# Mutating a minibinder against a MobC family protein

The starting design is a 69-residue minibinder whose two helices lie along a helical face of the target, a MobC family plasmid mobilization relaxosome protein from an unclassified Reichenbachiella.

Target sequence: MARPRINKEKLRSKVLTFRCSDIDAKEIRKYCDLHKIGLLDLILIGIKRSKPSHISYPIMKGIKSDLYRIGNNLNQISKALNSGSNTARFAAIARIKELRELKDQLDRINQQIK

Starting binder: ESITQEYGKRIRKTAKKYDKFWEEFDEALDSEDPDSEESLKKMVKALDKMRSLNSEAIDILEELEEELQ

In silico complex, binder last:
């Protein structure tokens, strides 16, 4: 009988790297040491048990600036159109592209959290 | 006074509603427990409203663009 070979899909041949603060690094190490769990297993458990609501806070924090930009755009459009200036109306219409780009970004993100 | 200003009034209403939901979103994000189920639910609800208002604003502006052609 031939010796079983390791499934190549389960072979740990990849390296993932990231930078983090000293505080986060200490917290991660302390947790892993205390609970006798490897970092990879902790991450995989997090993924397996995660639901959109569990990762929604980081996502919501990340889109705050995009949501603010939409509000600024709407206010600038309002000011331009209410000014009565014909030149200002073309500047307001030109902002459709940016609003649509932000809409598309938020639609993709909304799919992640539903 | 003009057609452009009538669309401006519609955008101003949309912008005011948007700002209100932005404040609700920001308040929930800055709460003591922002990743609680309650806070996240408030943020999702406000986000849905803001997305709808952005779409409404786009529709209003596209209507204006057609009127000017």
């Amino acid at each position: 009988m031939a010796r079983p070979r390791i499934n190549k899909e389960k072979l740990r041949s990849k390296v993932l790297t990231f930078r983090c603060s000293d505080i986060d690094a200490k917290e991660i190490r302390k947790y892993c040491d205390l609970h006798k769990i490897g970092l990879l297993d902790l991450i995989l458990i997090g993924i397996k048990r995660s639901k959109p609501s569990h990762i929604s806070y980081p996502i919501m924090k990340g889109i705050k600036s995009d949501l603010y930009r939409i509000g600024n755009n709407l206010n600038q459009i309002s000011k331009a159109l209410n000014s009565g200036s014909n030149t200002a109306r073309f500047a307001a219409i030109a902002r459709i592209k940016e609003l649509r780009e932000l809409k598309d970004q938020l639609d993709r993100i909304n799919q992640q959290i539903k | 006074e003009s057609i452009t200003q009538e669309y401006g009034k519609r955008i101003r209403k949309t912008a005011k509603k948007y700002d209100k939901f932005w404040e609700e979103f920001d308040e929930a994000l800055d709460s003591e427990d922002p990743d609680s189920e309650e806070s996240l639910k408030k943020m999702v609800k406000a986000l849905d409203k803001m997305r709808s208002l952005n779409s409404e604003a786009i529709d209003i502006l596209e209507e204006l663009e057609e009127e000017l052609q």

The binder's first helix runs from target Gly84 and Asn82 to target Tyr57, where a loop turns the chain. The second helix runs back past target Met60, Asp107 and Ile93.

All structures and binding effects here are computed rather than measured, and may be mistaken. Each variant mutates the reference, the best binder so far, and is compared with it.

## 1. Leu40 to Met

Is the Leu40 to Met variant a stronger binder?

Prediction: No, it's weaker. Early in the second helix, methionine keeps leucine's contacts with target Ser53, Ser56 and Tyr57 and adds target Met60. The contacts don't explain the decline.

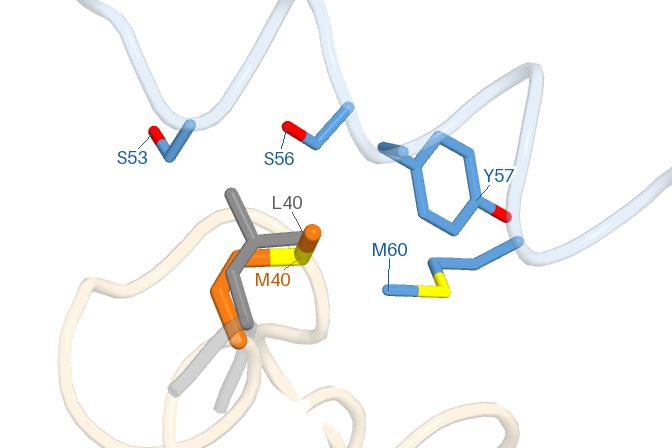
Leu40 to Met, with the old side chain gray, the new one orange, and target Ser53, Ser56, Tyr57 and Met60 blue. The close-ups each come from a single predicted structure, whose polar contacts are dashed; the description keeps to bonds found in a majority of the models.

## 2. Tyr7 to Met

Suppose someone changed Tyr7 to Met. Would that be an upgrade for binding?

Prediction: No, a large downgrade. Either side chain only grazes target Leu81, but binder Gln5 and Gly8 lose their hydrogen bonds to target Asn82. Tyrosine may help position the start of the first helix.

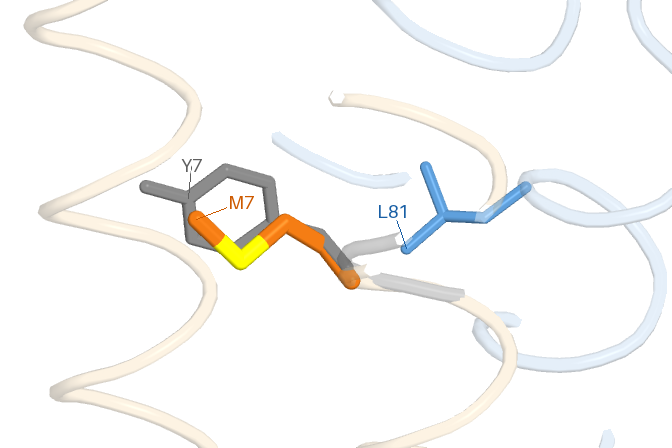
Tyr7 to Met beside target Leu81.

## 3. Glu1 to Met, Pro34 to Glu, Arg51 to Lys

Would this triple variant outcompete the reference for the target?

Prediction: No, it would plausibly lose badly. Position 1 makes no lasting contact either way, and loop position 34 still meets target Tyr57. In the second helix, Lys51 keeps the salt bridge to target Asp107 but loses arginine's contact with target Asn110. Binder Gly8 also loses its hydrogen bond. No single mutation can be blamed.

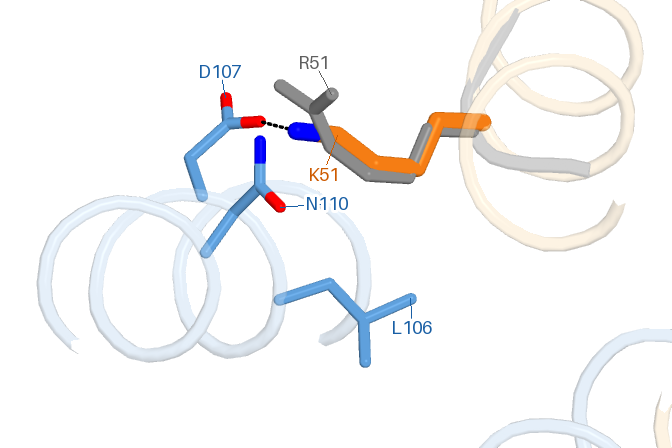
Arg51 to Lys with target Leu106, Asp107 and Asn110.

## 4. Arg51 to Glu

Which better describes the Arg51 to Glu variant: stronger than the reference, or weaker?

Prediction: Much weaker. Glutamate hydrogen-bonds to target Asn110, but puts a negative charge beside target Asp107, where arginine forms a salt bridge. Repulsion probably contributes, along with lost packing against target Leu106.

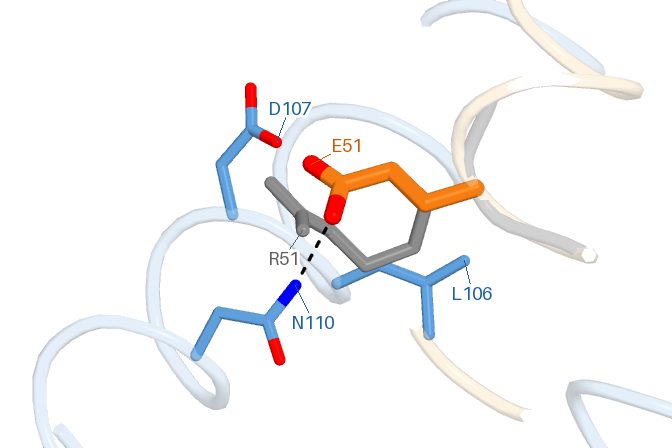
Arg51 to Glu with target Leu106, Asp107 and Asn110.

## 5. Leu68 to Met

Does Leu68 to Met make a stronger binder?

Prediction: No, a weaker one. At the end of the second helix, leucine rests against target Arg89, while methionine also reaches target Phe90 and Ile93. The wider reach brings no benefit, and the contacts don't show why.

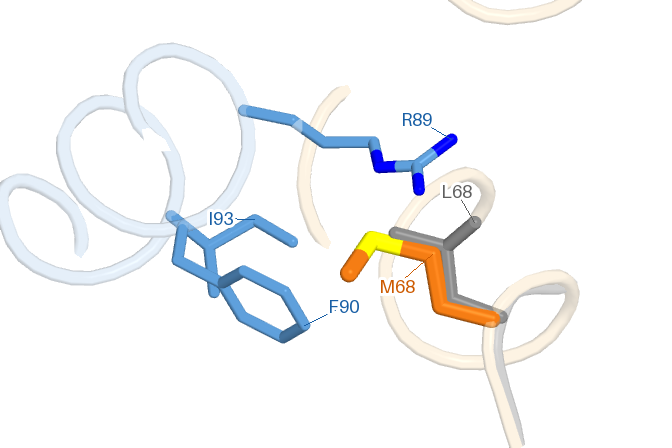
Leu68 to Met near target Arg89, Phe90 and Ile93.

## 6. Gln5 to Lys, Asp19 to Asn, Arg51 to His

Suppose someone made these three mutations. Would binding improve?

Prediction: No, it drops sharply. Lys5 loses glutamine's hydrogen bond to the backbone of target Asn82, while Asn19 gains one to target Asn75. His51 hydrogen-bonds to target Asp107 and Asn110, but histidine is usually uncharged and the salt bridge disappears. Either loss could contribute.

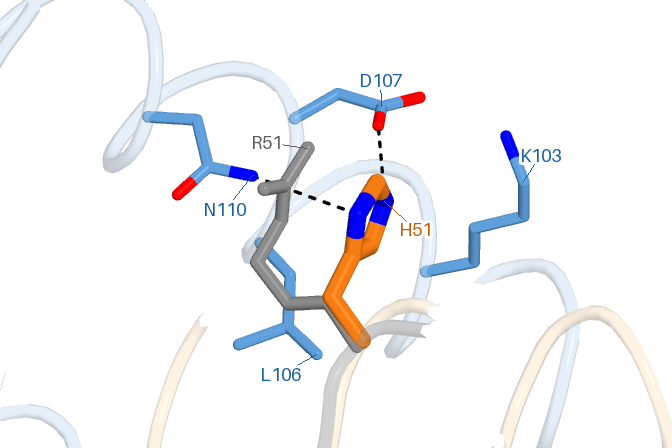
Arg51 to His among target Lys103, Leu106, Asp107 and Asn110.

## 7. Arg12 to Glu, Tyr18 to Glu, Asp48 to Asn

Would this combination outcompete the reference?

Prediction: No, it would plausibly fall far behind. Positions 12 and 48 only brush the target, before and after. Midway along the first helix, Tyr18 lies against target Leu67, Ile70, Gly71 and Leu74, and glutamate holds none of them. A charge suits this hydrophobic patch poorly, making it the likeliest cause, though it is not tested alone.

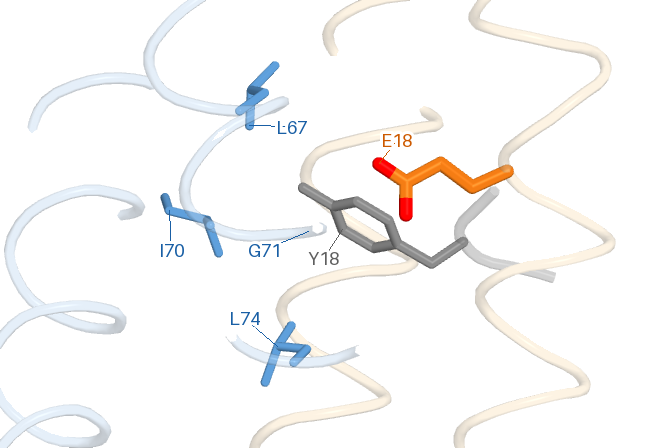
Tyr18 to Glu facing target Leu67, Ile70, Gly71 and Leu74.

## 8. Leu47 to Trp

Is the Leu47 to Trp variant better described as stronger or weaker than the reference?

Prediction: Weaker. From the second helix, leucine touches target Met60, Ile63 and Leu67. Tryptophan gives up the first and extends to target Leu106, Ile109 and Asn110. Binder Leu40 and Val44 lose contacts too, suggesting that the bulky double ring displaces its neighbors.

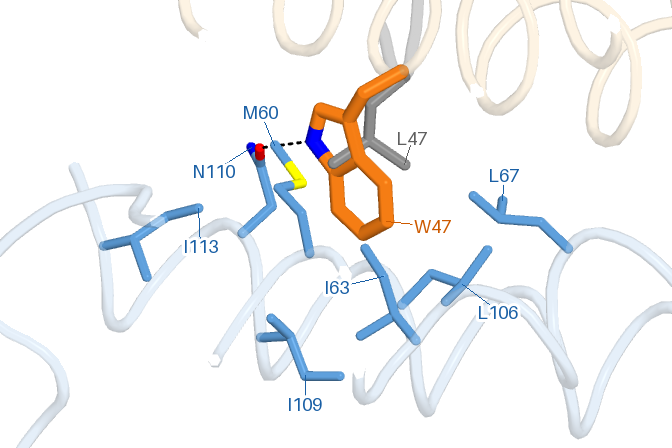
Leu47 to Trp amid target Met60, Ile63, Leu67, Leu106, Ile109 and Asn110.

## 9. Pro34 to Gly, Leu40 to Ile, Leu47 to Phe

Is this triple variant a stronger binder?

Prediction: Yes, stronger, and it becomes the reference with all three mutations. Phe47 keeps leucine's partners and adds target Leu106, Ile109, Asn110 and Ile113, spanning two target helices. Gly34 largely withdraws from target Tyr57, and Ile40 loses target Ser56. The single ring plausibly fills this hydrophobic space better than leucine or tryptophan, but its contribution is not isolated.

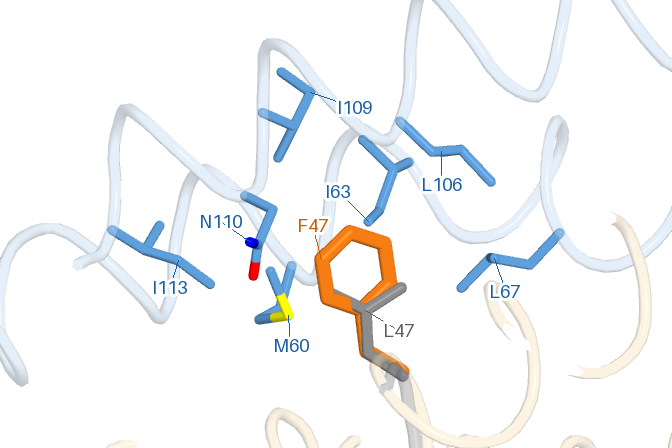
Leu47 to Phe amid target Met60, Ile63, Leu67, Leu106, Ile109, Asn110 and Ile113.

## 10. Met43 to Tyr, Arg51 to Asn, Leu68 to Phe

Suppose all three went into the second helix. Would that be an upgrade?

Prediction: No, more of a wash, so the reference stays. Tyr43 adds hydrogen bonds to target Ser56 and the backbone of target Tyr57. Asn51 loses the salt bridge to target Asp107, and Phe68 meets target Arg89 as leucine does. Gains may offset losses, so the bridge appears dispensable in this combination.

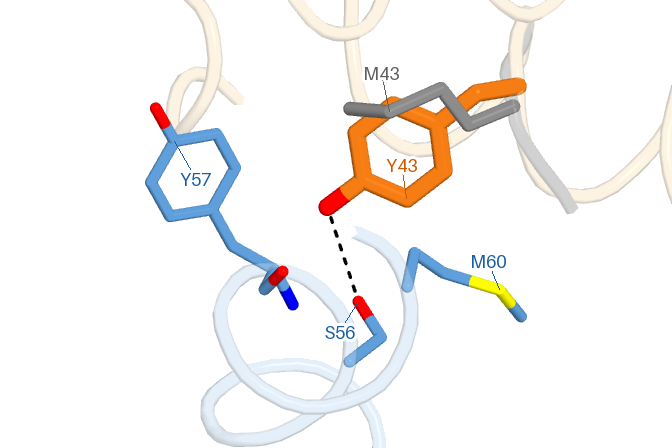
Met43 to Tyr beside target Ser56, Tyr57 and Met60.

## 11. Leu64 to Trp

Would the Leu64 to Trp variant outcompete the reference?

Prediction: No, plausibly it would lose. Late in the second helix, leucine sits against target Leu81 and Ile93. Tryptophan trades the latter for target Arg89 and Ile96, and binder Glu65 changes partners too. The large ring may disturb a fit that suits leucine.

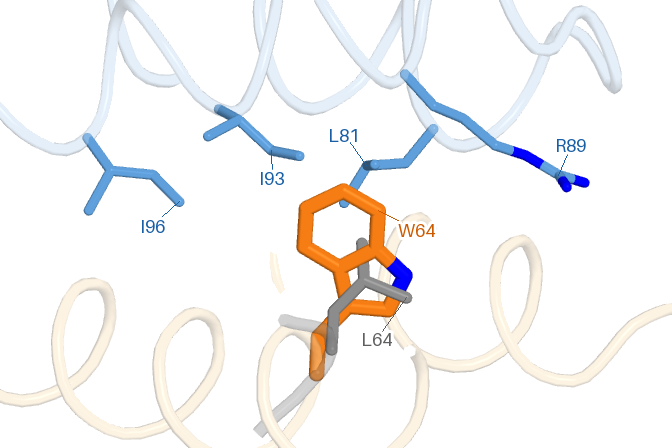
Leu64 to Trp with target Leu81, Arg89, Ile93 and Ile96.

## 12. Phe25 to Met

Which describes the Phe25 to Met variant: a stronger binder or a weaker one?

Prediction: A weaker one. Both side chains reach from the first helix to target Met60, Lys64 and Leu67. However, binder Met50 loses target Leu67 and binder Asn54 loses target Ile70, so the rigid ring may support packing across both binder helices.

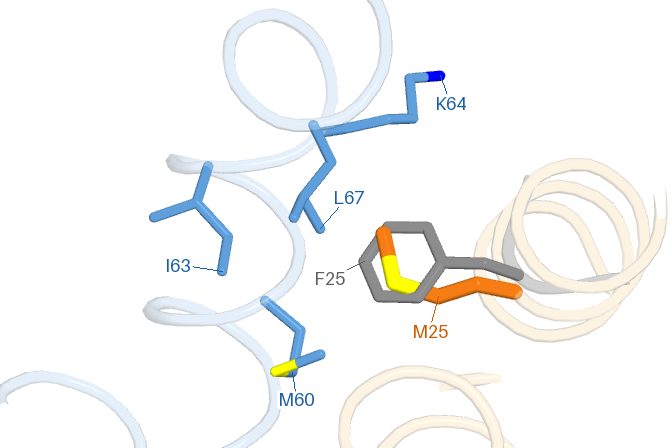
Phe25 to Met near target Met60, Ile63, Lys64 and Leu67.

## 13. Gln5 to Met, Phe25 to Asn, Asn54 to Ile

Do these mutations make a stronger binder?

Prediction: No, a far weaker one. Small, polar Asn25 keeps none of phenylalanine's contacts. The nonpolar Met5 and Ile54 lose hydrogen bonds to the target backbone at Asn82 and Leu99, respectively, although Ile54 gains contact with target Lys103. All three could share the blame.

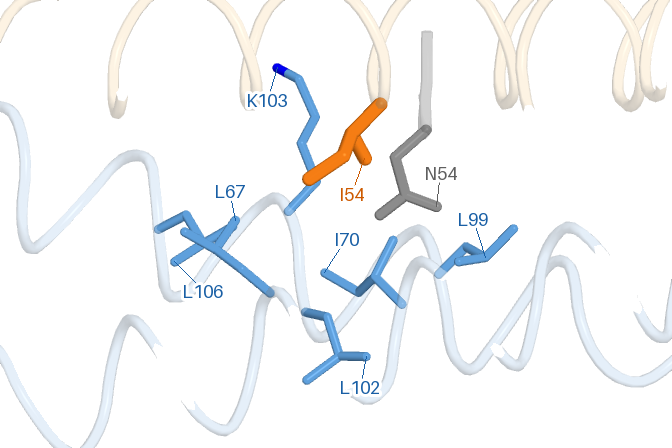
Asn54 to Ile among target Ile70, Leu99, Lys103 and their neighbors.

## 14. Asp19 to Ser, Met43 to Phe, Met50 to Gln

Suppose someone combined these mutations. Would that upgrade binding?

Prediction: No, it's a downgrade. Ser19 loses the hydrogen bond that aspartate makes to target Asn75 in the current reference. Phe43 moves from target Tyr57 and Met60 to target Ile55 and Ile63, while Gln50 sets a polar side chain against target Leu67. Their effects cannot be separated.

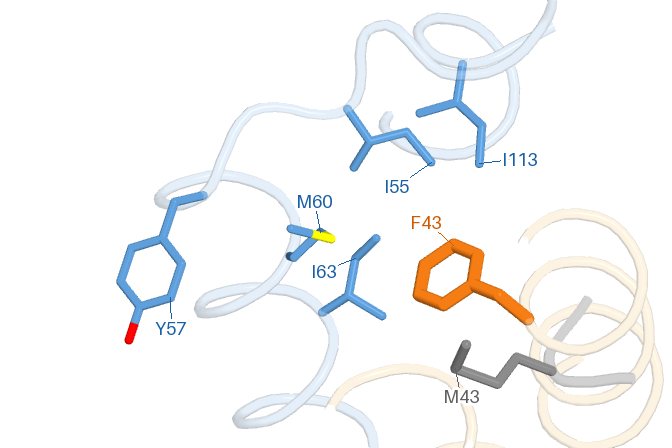
Met43 to Phe with target Ile55, Tyr57, Met60 and Ile63.

## 15. Glu65 to Lys

Would the Glu65 to Lys variant outcompete the reference?

Prediction: Yes, plausibly it would, and it becomes the reference. Near the end of the second helix, both residues touch target Ile93 and no new salt bridge appears. The contacts leave the gain unexplained, though lysine might ease repulsion within this glutamate-rich stretch of the binder.

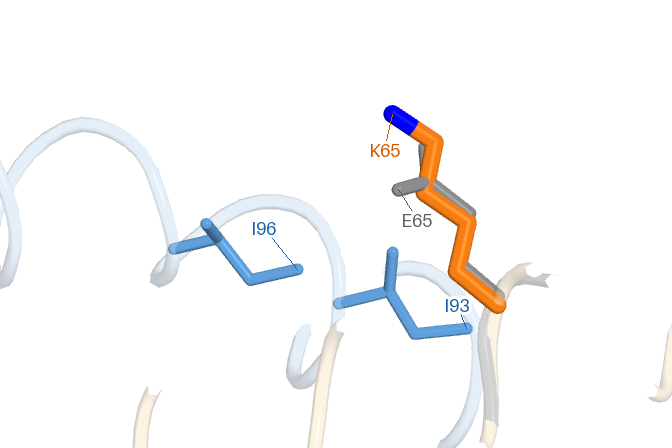
Glu65 to Lys beside target Ile93 and Ile96.

## 16. Trp22 to Gln

Is the Trp22 to Gln variant stronger than the reference, or weaker?

Prediction: Neither; it binds equivalently and is not kept. At this first-helix position, glutamine retains target Leu67 and Tyr68 but loses target Lys64. Binder Asp26 exchanges its salt bridge to that lysine for a hydrogen bond to target Tyr68, which may partly compensate.

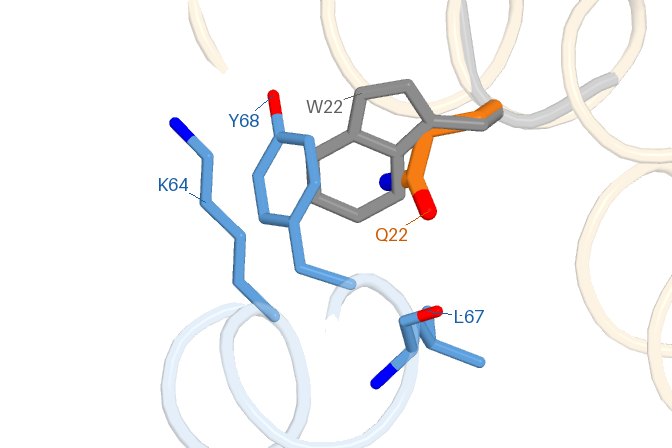
Trp22 to Gln with target Lys64, Leu67 and Tyr68.

## 17. Glu37 to Gln

Is the Glu37 to Gln variant a stronger binder?

Prediction: No, it binds about as well, and the reference stands. At the start of the second helix, glutamate only skims target Ser53 and glutamine has no consistent partner. This peripheral charge seems to matter little.

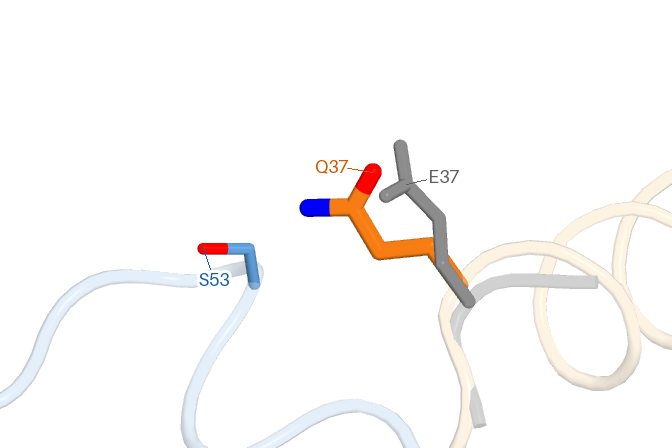
Glu37 to Gln near target Ser53.

## 18. Trp22 to Glu

Suppose someone changed Trp22 to Glu. Would that be an upgrade?

Prediction: No, roughly a tie, so Trp22 stays. Of tryptophan's partners, glutamate keeps only target Tyr68, and binder Asp26 again switches to that tyrosine from target Lys64. The large ring appears optional here, despite its broad contact.

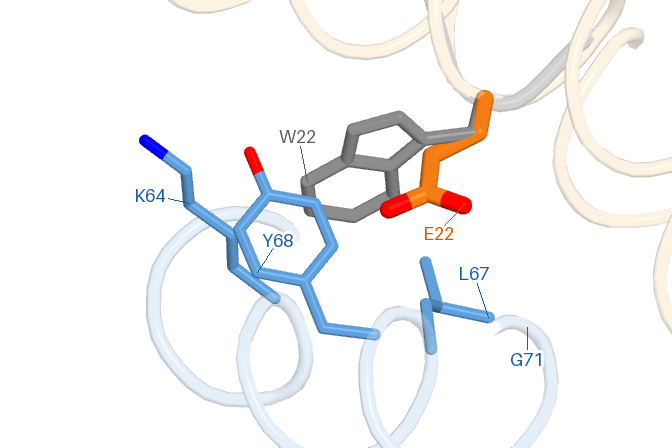
Trp22 to Glu with target Lys64, Leu67, Tyr68 and Gly71.

## 19. Tyr18 to Phe

Would the Tyr18 to Phe variant outcompete the reference?

Prediction: Plausibly not; they look evenly matched, and Tyr18 stays. Removing the hydroxyl removes a hydrogen bond to the backbone of target Leu67, but the ring still covers target Leu67, Ile70, Gly71 and Leu74. The ring's packing seems to be what counts.

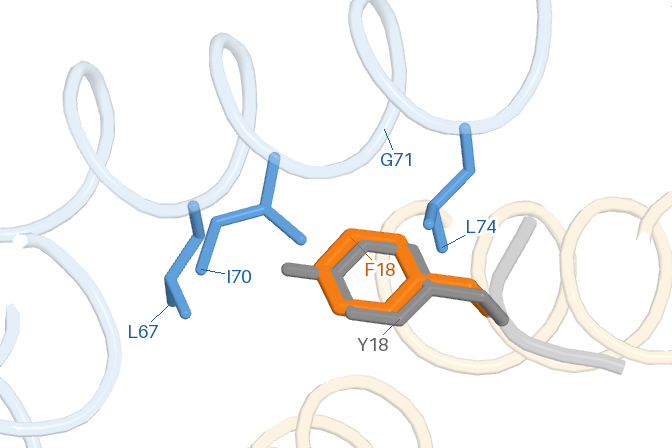
Tyr18 to Phe facing target Leu67, Ile70, Gly71 and Leu74.

## The final design

The best design carries Pro34 to Gly, Leu40 to Ile, Leu47 to Phe and Glu65 to Lys. It is predicted to bind far better than the start, with a confidently modelled interface.

Final binder: ESITQEYGKRIRKTAKKYDKFWEEFDEALDSEDGDSEESIKKMVKAFDKMRSLNSEAIDILEELKEELQ

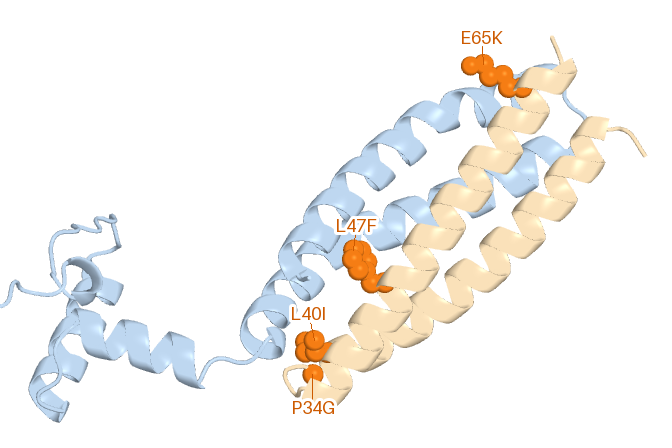
The final complex, with the target pale blue, the binder pale orange and the mutated side chains as orange spheres.

## What this target wants

The predictions favor a hydrophobic core with well-matched side chains. On the binder, that means tyrosine or phenylalanine at 18, phenylalanine at 25 and leucine at 64. Phenylalanine is also favored at 47, at least alongside Gly34 and Ile40.

Around that core, they favor keeping binder Tyr7 and the hydrogen bonds from Gln5 and Gly8 to target Asn82. Binder Arg51 suits target Asp107, although asparagine is tolerated in one combination, and lysine is preferred to glutamate at binder position 65. Binder positions 22 and 37 accept the polar replacements tried.

The predictions argue against a negative charge at binder position 51 and probably 18, tryptophan at 47 or 64, and methionine at 7, 25, 40 or 68. Several of those side chains touch more of the target yet are predicted to weaken binding, so judge a mutation by what happens to its neighbors as well as by its own reach.